Engineer: What are we starting from? The target is a bacterial DUF2764 domain-containing protein: MNYYRLVTALPPLPDGFGPLSVPLPEVVALILDEVDGDHAELVHALLWFIDTQNAEALLLKKSFFDPRGTCTQEQLETRQSLPAFLDEILRSEESLQPAQQVARLWNAYFAQLTAVAEKHRNRFLSEFVELETGLRNAIAHLRAEQMSVDPDLAMVQGGEGASLYQALVLRAAEAPDPESRERLLDRERVALYQELEGIDPFSIDAILSYLSAALVLDAWRVTEATDPETMLEVFA

The starting minibinder, 71 residues long, is: FSEEELEKVVDLIIKSVPMNKDFPVSDEDIPYAVEYGRKLLTENDELRELFGDEDIEEILEILEKKLKELQ

Predicted complex (target, then binder):
């Protein structure tokens, strides 16, 4: 499938961190309107990251909600029309420690993405899962060494390529503050996503690379512009 | 203000500081986040009028407590 028209219609990614020139929900809507129906699930798989963060907040009884996912706050709170992997986790009534619940949730997310990548035979999404699980497990290993603890609860299944990210994780851990640390990681993520896109600039993988990068960069708009009016609305 | 309302403000502050995103919260992250929250709450005139000094300190105490629980 050739997405020349869609690629040329997408706003450029920002040079730094922050929002696109077009609001991200509008960009996502354009992508979903223009991709072939077979590819829509690949796009949703990237958005499920946000739904998984929201589900984590729900399990931990945090009031935070990010509207950039596929589920509304009402859908999550009432457990209606959820992706199956979230519905299964949120219906579970096992007596687990919070860290174990969070680990189960993220394992379900990565298992679901692996299943979607296999279903569609999509290289970008399969390598995306390897990247994100490897990075997560490399961080878990570093933290466990620093604290002289067992990393098992922080690790996700898969991530066997964690050693590939050891140098990056060490470099990020040396940053002077948590903002610098996460900016370094996210800059590298965007670069890695662009490598995963391959050589065809009009492929579905180019669209997935773009969306993955856009989601990462757009998330920083909250850090730079935490809106006093958003805080005031808590009391409206 | 109710404890629930103040916890929502704390959750917004935590989201604004990129902590417990990739790296778990460390001992050094906590004072950084508390100062970020103080700056956020005190540099806006409407928030400063809404949250008197006592409310701001309560918010920051809840923030510190939550961050320690995330470690």
């Amino acid at each position: 499938m050739n997405y020349y028209r869609l690629v040329t219609a997408l706003p450029p990614l920002p040079d730094g961190f922050g929002p696109l020139s077009v609001p991200l929900p509008e960009v996502v809507a354009l992508i979903l309107d223009e991709v072939d129906g077979d590819h829509a699930e690949l796009v949703h798989a990237l958005l499920w990251f946000i739904d998984t963060q929201n589900a984590e907040a729900l399990l931990l009884k945090k009031s935070f909600f990010d509207p950039r996912g596929t589920c509304t706050q009402e859908q999550l709170e009432t457990r209606q029309s959820l992706p199956a992997f979230l519905d299964e986790i949120l219906r579970s009534e096992e007596s687990l420690q919070p860290a174990q619940q969070v680990a189960r949730l993220w394992n379900a997310y990565f298992a679901q993405l692996t299943a979607v990548a296999e279903k569609h035979r999509n290289r970008f999404l399969s390598e995306f899962v390897e990247l994100e699980t490897g990075l997560r497990n490399a961080i878990a290993h570093l933290r466990a060494e620093q604290m002289s603890v067992d990393p098992d609860l922080a690790m996700v299944q898969g991530g066997e390529g964690a050693s590939l990210y050891q140098a990056l994780v060490l470099r990020a851990a040396e940053a002077p503050d948590p903002e610098s640390r996460e900016r370094l990681l996210d800059r590298e993520r965007v670069a890695l996503y662009q490598e995963l896109e391959g050589i065809d600039p009009f492929s579905i993988d180019a669209i997935l690379s773009y969306l993955s990068a856009a989601l990462v960069l757009d998330a920083w708009r909250v850090t730079e512009a935490t809106d006093p009016e958003t805080m005031l609305e808590v009391f409206a | 203000f109710s404890e629930e309302e103040l916890e929502k403000v704390v959750d917004l502050i935590i989201k604004s500081v990129p902590m417990n995103k990739d790296f778990p919260v460390s001992d050094e992250d906590i004072p950084y986040a508390v100062e970020y929250g103080r700056k956020l709450l005190t540099e806006n005139d409407e928030l400063r009028e809404l949250f008197g000094d006592e409310d701001i300190e309560e918010i920051l105490e809840i923030l510190e407590k939550k961050l320690k629980e995330l470690q």

Analyst: Its first helix lies against target S63, F64, M231 and F235. The following loop sets binder D22 beside target R189, and binder F23 among target I139, V169, A172 and A173. Helices 2 and 3 reach target P178 and L232, respectively. All structures and binding changes here are computed, not measured.

Engineer: Do E5→L and F23→L make a tighter or looser binder?

Analyst: Far looser, by prediction. E5 in helix 1 touches target F235, and F23 fills a largely nonpolar pocket. The variant cannot be placed reliably, so neither substitution can be singled out.

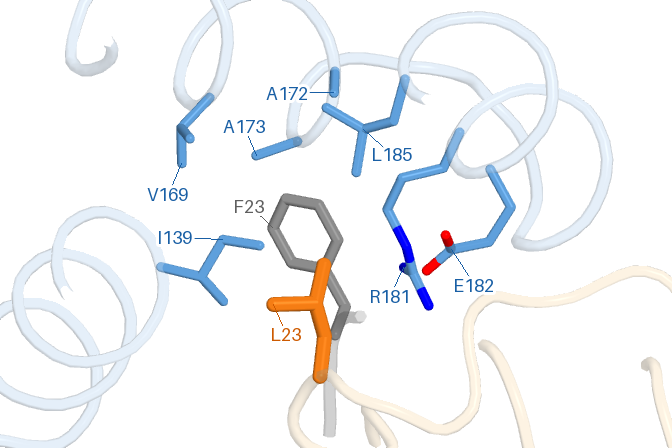
F23→L is overlaid on the earlier pose near target I139, V169 and A172, with the old side chain gray, the new orange and target residues blue. Dashes in these pictures mark polar contacts in a single prediction; the description keeps to bonds found in a majority of the models.

Engineer: True or false: L40→F with F51→E would outperform the running best.

Analyst: False, they are predicted to tie. In helix 2, F40 keeps target M231 but loses T226, while loop residue 51 leaves target F235. Those lost contacts seem dispensable.

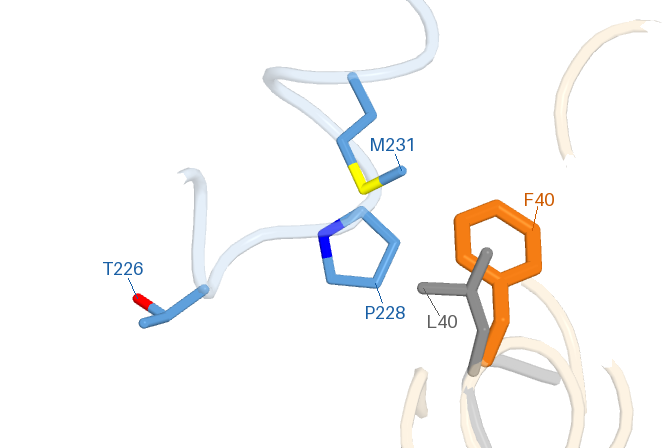
L40→F is shown with target T226, P228 and M231.

Engineer: Suppose we introduce F23→Y and L50→I. What happens to binding?

Analyst: It is expected to weaken. Y23 leaves the pocket for target L60, A99 and V102, perhaps because its hydroxyl is costly to bury. In helix 3, I50 trades target F235 for L232.

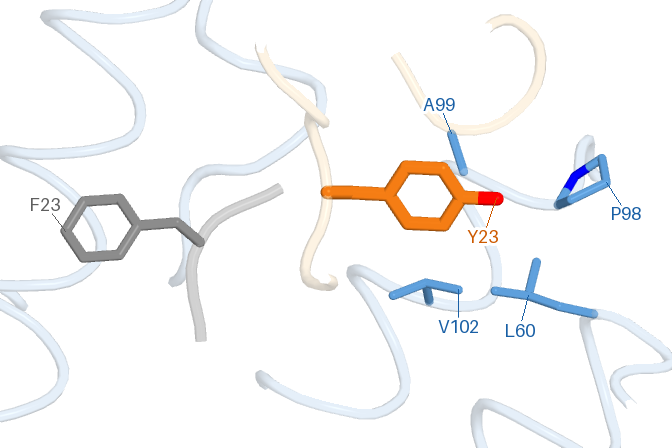
F23→Y is shown in the new pose with target L60, A99 and V102.

Engineer: If we make K15→H and D29→T, do we lose affinity?

Analyst: Yes, predicted affinity falls. H15 in helix 1 keeps target F64 but loses V222. T29 in helix 2 still touches target P178 but, being neutral, forfeits the salt bridge to R181. Either loss could matter.

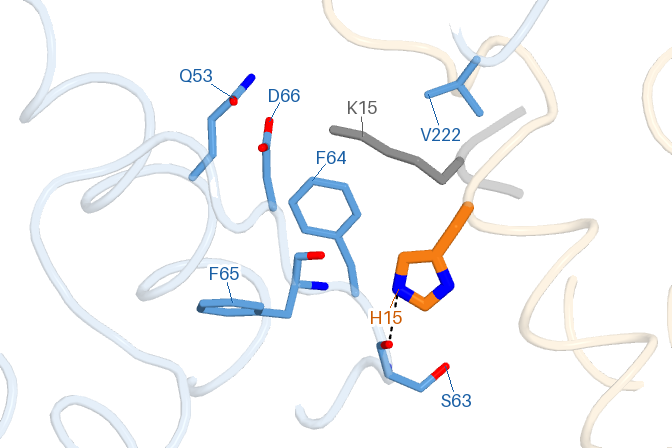
K15→H is shown with target S63, F64 and V222.

Engineer: Would ordering E5→D with P24→L give me a better binder?

Analyst: No, a worse one, as modelled. D5 still meets target F235, and L24 target R143, but binder K21 and F23 lose polar bonds to target E182. Proline's rigidity may hold this loop in shape.

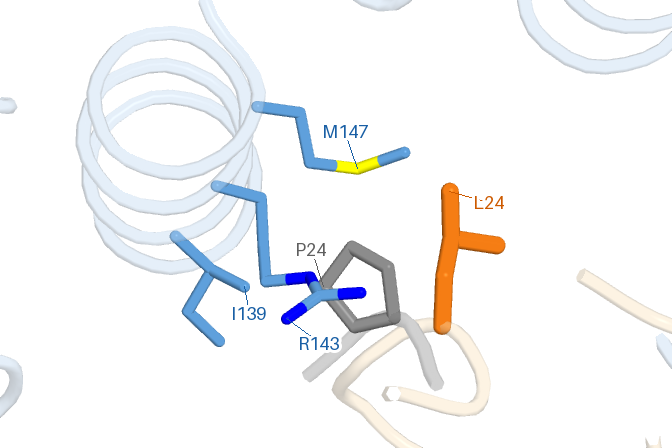
P24→L is shown with target I139, R143 and M147.

Engineer: Is the S16→K, F51→L variant tighter or looser than the running best?

Analyst: Tighter in the model, so both substitutions carry forward. In helix 1, S16 bonds through its backbone to target T223; K16 hydrogen-bonds to the backbones of target T223 and T226. L51 keeps the contact with target F235. Lysine's reach may help, though this step doesn't isolate it.

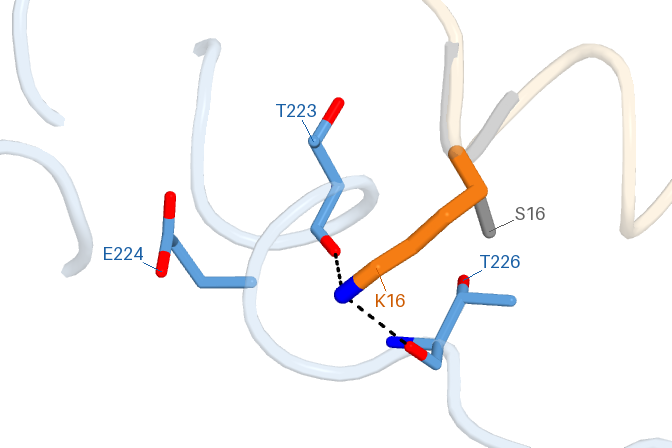
S16→K is shown in the new pose with target T223, E224 and T226.

Engineer: True or false: adding P18→W and F23→V would outperform that design.

Analyst: False, it is predicted to fall far short, with no dependable pose. P18 rests on target E179 and W220. Tryptophan may crowd that spot, while valine is probably too small for F23's pocket.

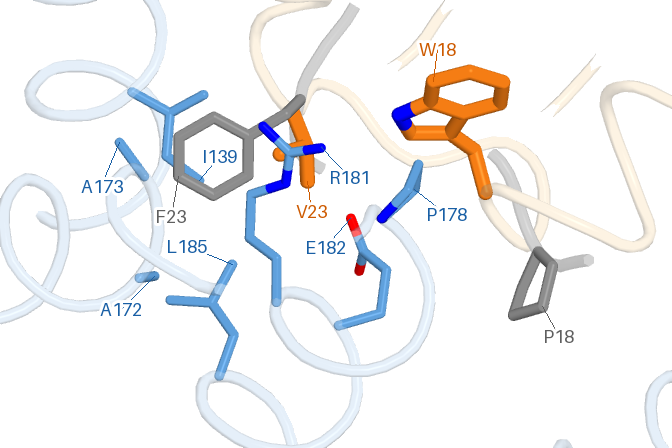
F23→V and P18→W are shown with target I139, A172, P178 and E182.

Engineer: What would L12→Q and D22→T do to binding?

Analyst: Little change is predicted. Q12 in helix 1 keeps target M231 and hydrogen-bonds to T230. T22 swaps the salt bridge with target R189 for a hydrogen bond, but removes a negative charge near target E182 and D186, plausibly an even trade. Neither is kept.

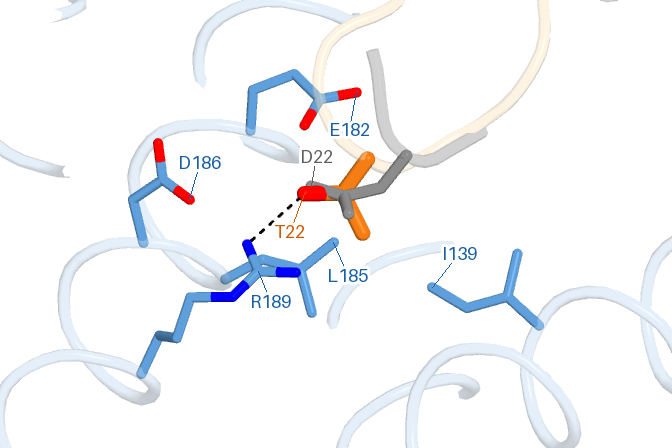
D22→T is shown with target E182, D186 and R189.

Engineer: Do we lose affinity with E5→Q and V17→G?

Analyst: No, the model predicts a gain, and this becomes the running best. Q5 keeps target V234 and F235, and its amide adds a hydrogen bond to the V234 backbone. Loop residue 17 only grazes the target either way, though glycine might let the loop settle differently.

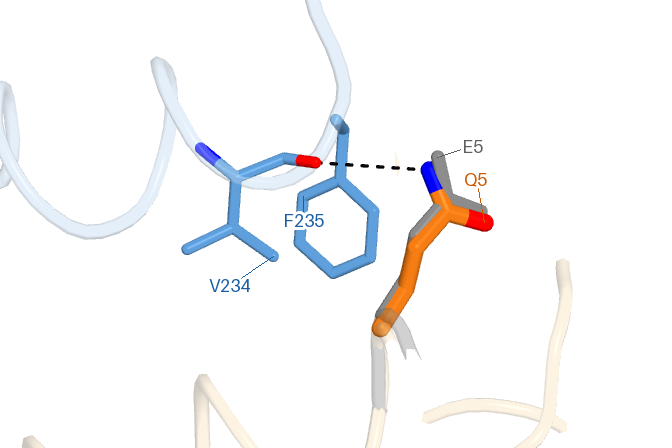
E5→Q is shown in the new pose with target V234 and F235.

Engineer: Would D22→T with L41→M be a better binder to order?

Analyst: No, it is predicted to be much worse. T22 hydrogen-bonds to target E182 and R189, while residue 41 in helix 2 loses a marginal touch on target M231. Threonine's earlier tolerance casts suspicion on methionine, but these contacts don't explain the drop.

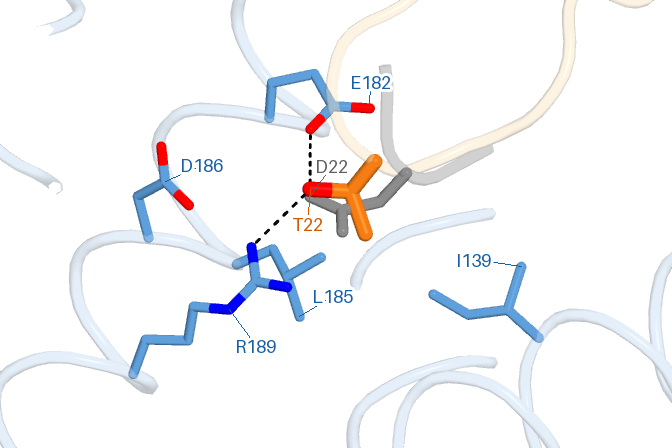
D22→T is shown with target E182, L185 and R189.

Engineer: Tighter or looser with M19→F and F23→K?

Analyst: Much looser in the prediction, and the binder shifts. Loop residue 19 goes from brushing target P178 to a backbone bond with R221. K23 abandons the pocket to pair with target E182, probably because nonpolar surroundings suit a charge poorly.

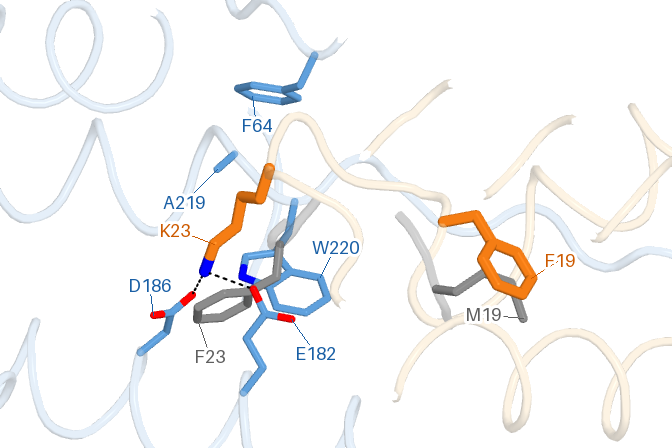
F23→K and M19→F are shown in the new pose with target E182, D186 and W220.

Engineer: True or false: D22→R with D29→E would beat the running best.

Analyst: False, it is expected to do far worse, and no reliable pose emerges. Both aspartates pair with target arginines. R22 might repel target R189, and the longer E29 might fit target R181 less well.

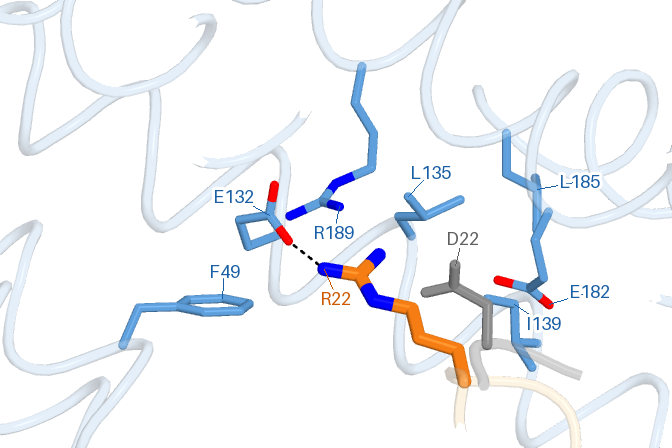
D22→R is shown with target E182, L185 and R189.

Engineer: Suppose V9→F and K15→W go into helix 1. What follows?

Analyst: Predicted binding weakens sharply. F9 keeps target F235 but trades V234 for M231; W15 adds target K62 to F64. Binder L6, L12 and K16 each lose a contact, suggesting that the bulky rings unseat the helix.

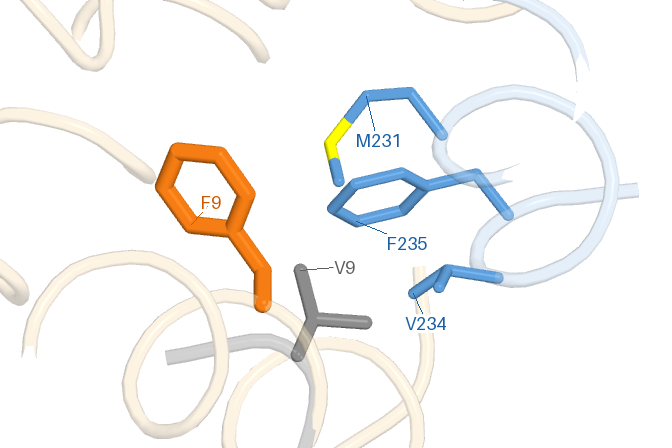
V9→F is shown with target M231, V234 and F235.

Engineer: If we make D22→Y and F23→L, does affinity fall?

Analyst: Yes, steeply in the model, leaving no trustworthy pose. Tyrosine cannot form the salt bridge to target R189, and leucine may fill the pocket less well than a flat ring.

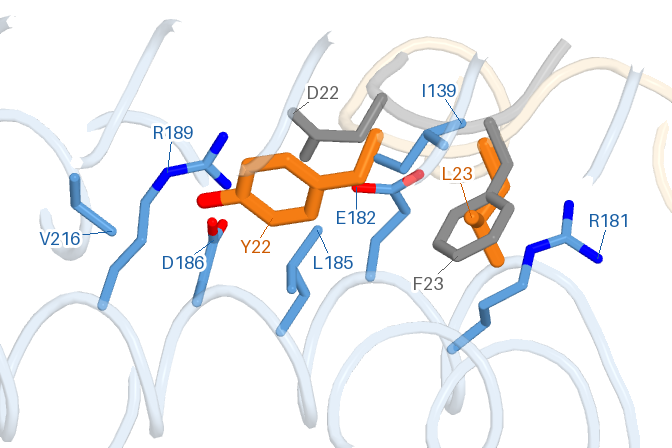
D22→Y and F23→L are overlaid on the earlier pose near target I139, E182 and R189.

Engineer: Would ordering L6→I with L41→M get me something better?

Analyst: No, a far worse binder is predicted. I6 in helix 1 loses target F235, residue 41 still only skims target M231, and binder Y36 loses its hydrogen bond to target T223. L41→M now features in two large drops, perhaps by disturbing the binder's own packing.

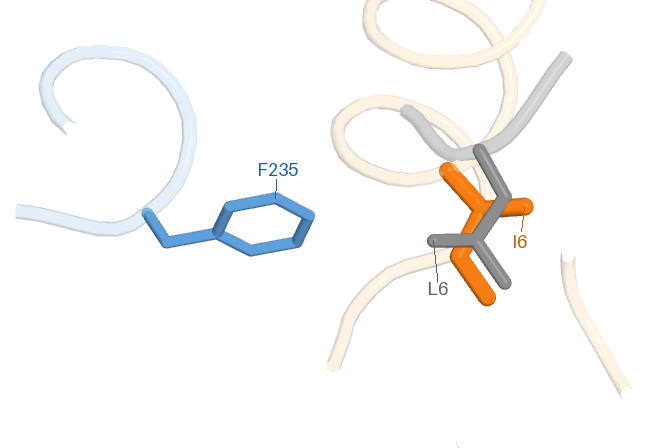
L6→I is shown with target F235.

Engineer: Is Y32→N with L70→M tighter or looser?

Analyst: Far looser, as computed. Y32 in helix 2 covers target D177, P178 and E179, hydrogen-bonding to the last; the small N32 hardly reaches target P176. Binder residue 70, in helix 4, makes no lasting contact either way, so the missing ring is the likelier cause.

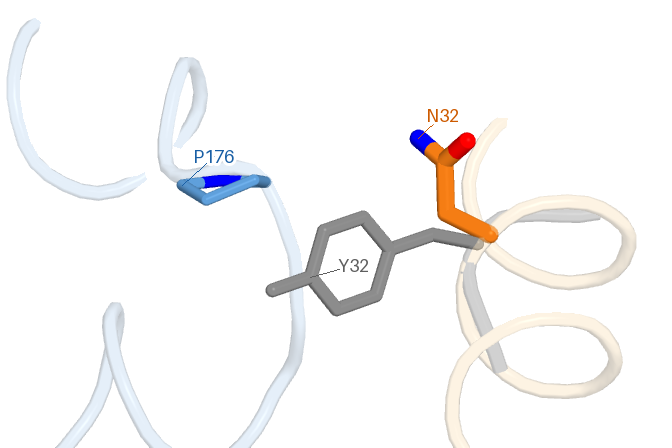
Y32→N is shown in the new pose with target P176.

Engineer: True or false: P18→Q with D22→T would outperform the running best.

Analyst: False, the prediction is roughly a tie. Q18 keeps target E179 and W220, trades P178 for E182, and hydrogen-bonds to T223. T22 again bonds to target R189. Binder K16 loses its bonds to target V222 and T223, possibly offsetting any gain.

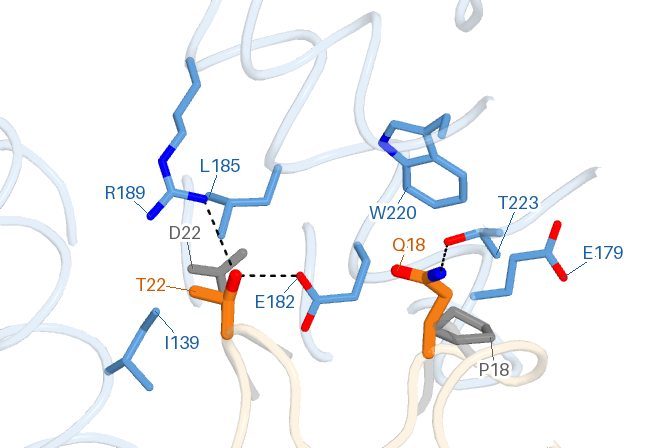
D22→T and P18→Q are shown with target E182, R189, W220 and T223.

Engineer: Which design comes out best overall?

Analyst: The one carrying E5→Q, S16→K, V17→G and F51→L, predicted to bind far better than the start, with a confidently modelled interface: FSEEQLEKVVDLIIKKGPMNKDFPVSDEDIPYAVEYGRKLLTENDELRELLGDEDIEEILEILEKKLKELQ

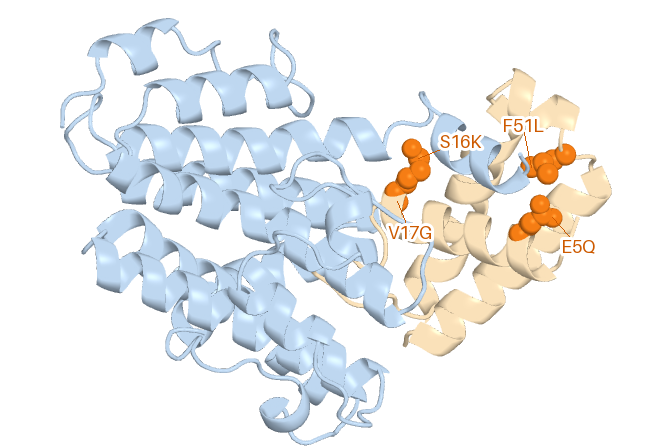
The final complex shows the target in pale blue, the binder in pale orange and the changed side chains as orange spheres.

Engineer: So what does this target want from a binder?

Analyst: The substitutions come in pairs, so individual roles are inferred. The predictions favor phenylalanine at binder position 23, against target I139, V169, A172 and A173; every variant replacing it fares worse. Around it they favor proline at 24, aspartate at 29 for target R181, and tyrosine at 32 over target P178. Position 22 accepts aspartate or threonine facing target R189.

Along helix 1, they favor glutamine at 5 and lysine at 16, both able to donate hydrogen bonds to the target backbone, followed by glycine at 17. Binder L6, V9, L47, L50 and L51 supply nonpolar cover for target M231, L232 and F235. The predictions argue against arginine or tyrosine at 22, large rings at 9 and 15 together, and methionine at 41, even though that position scarcely meets the target.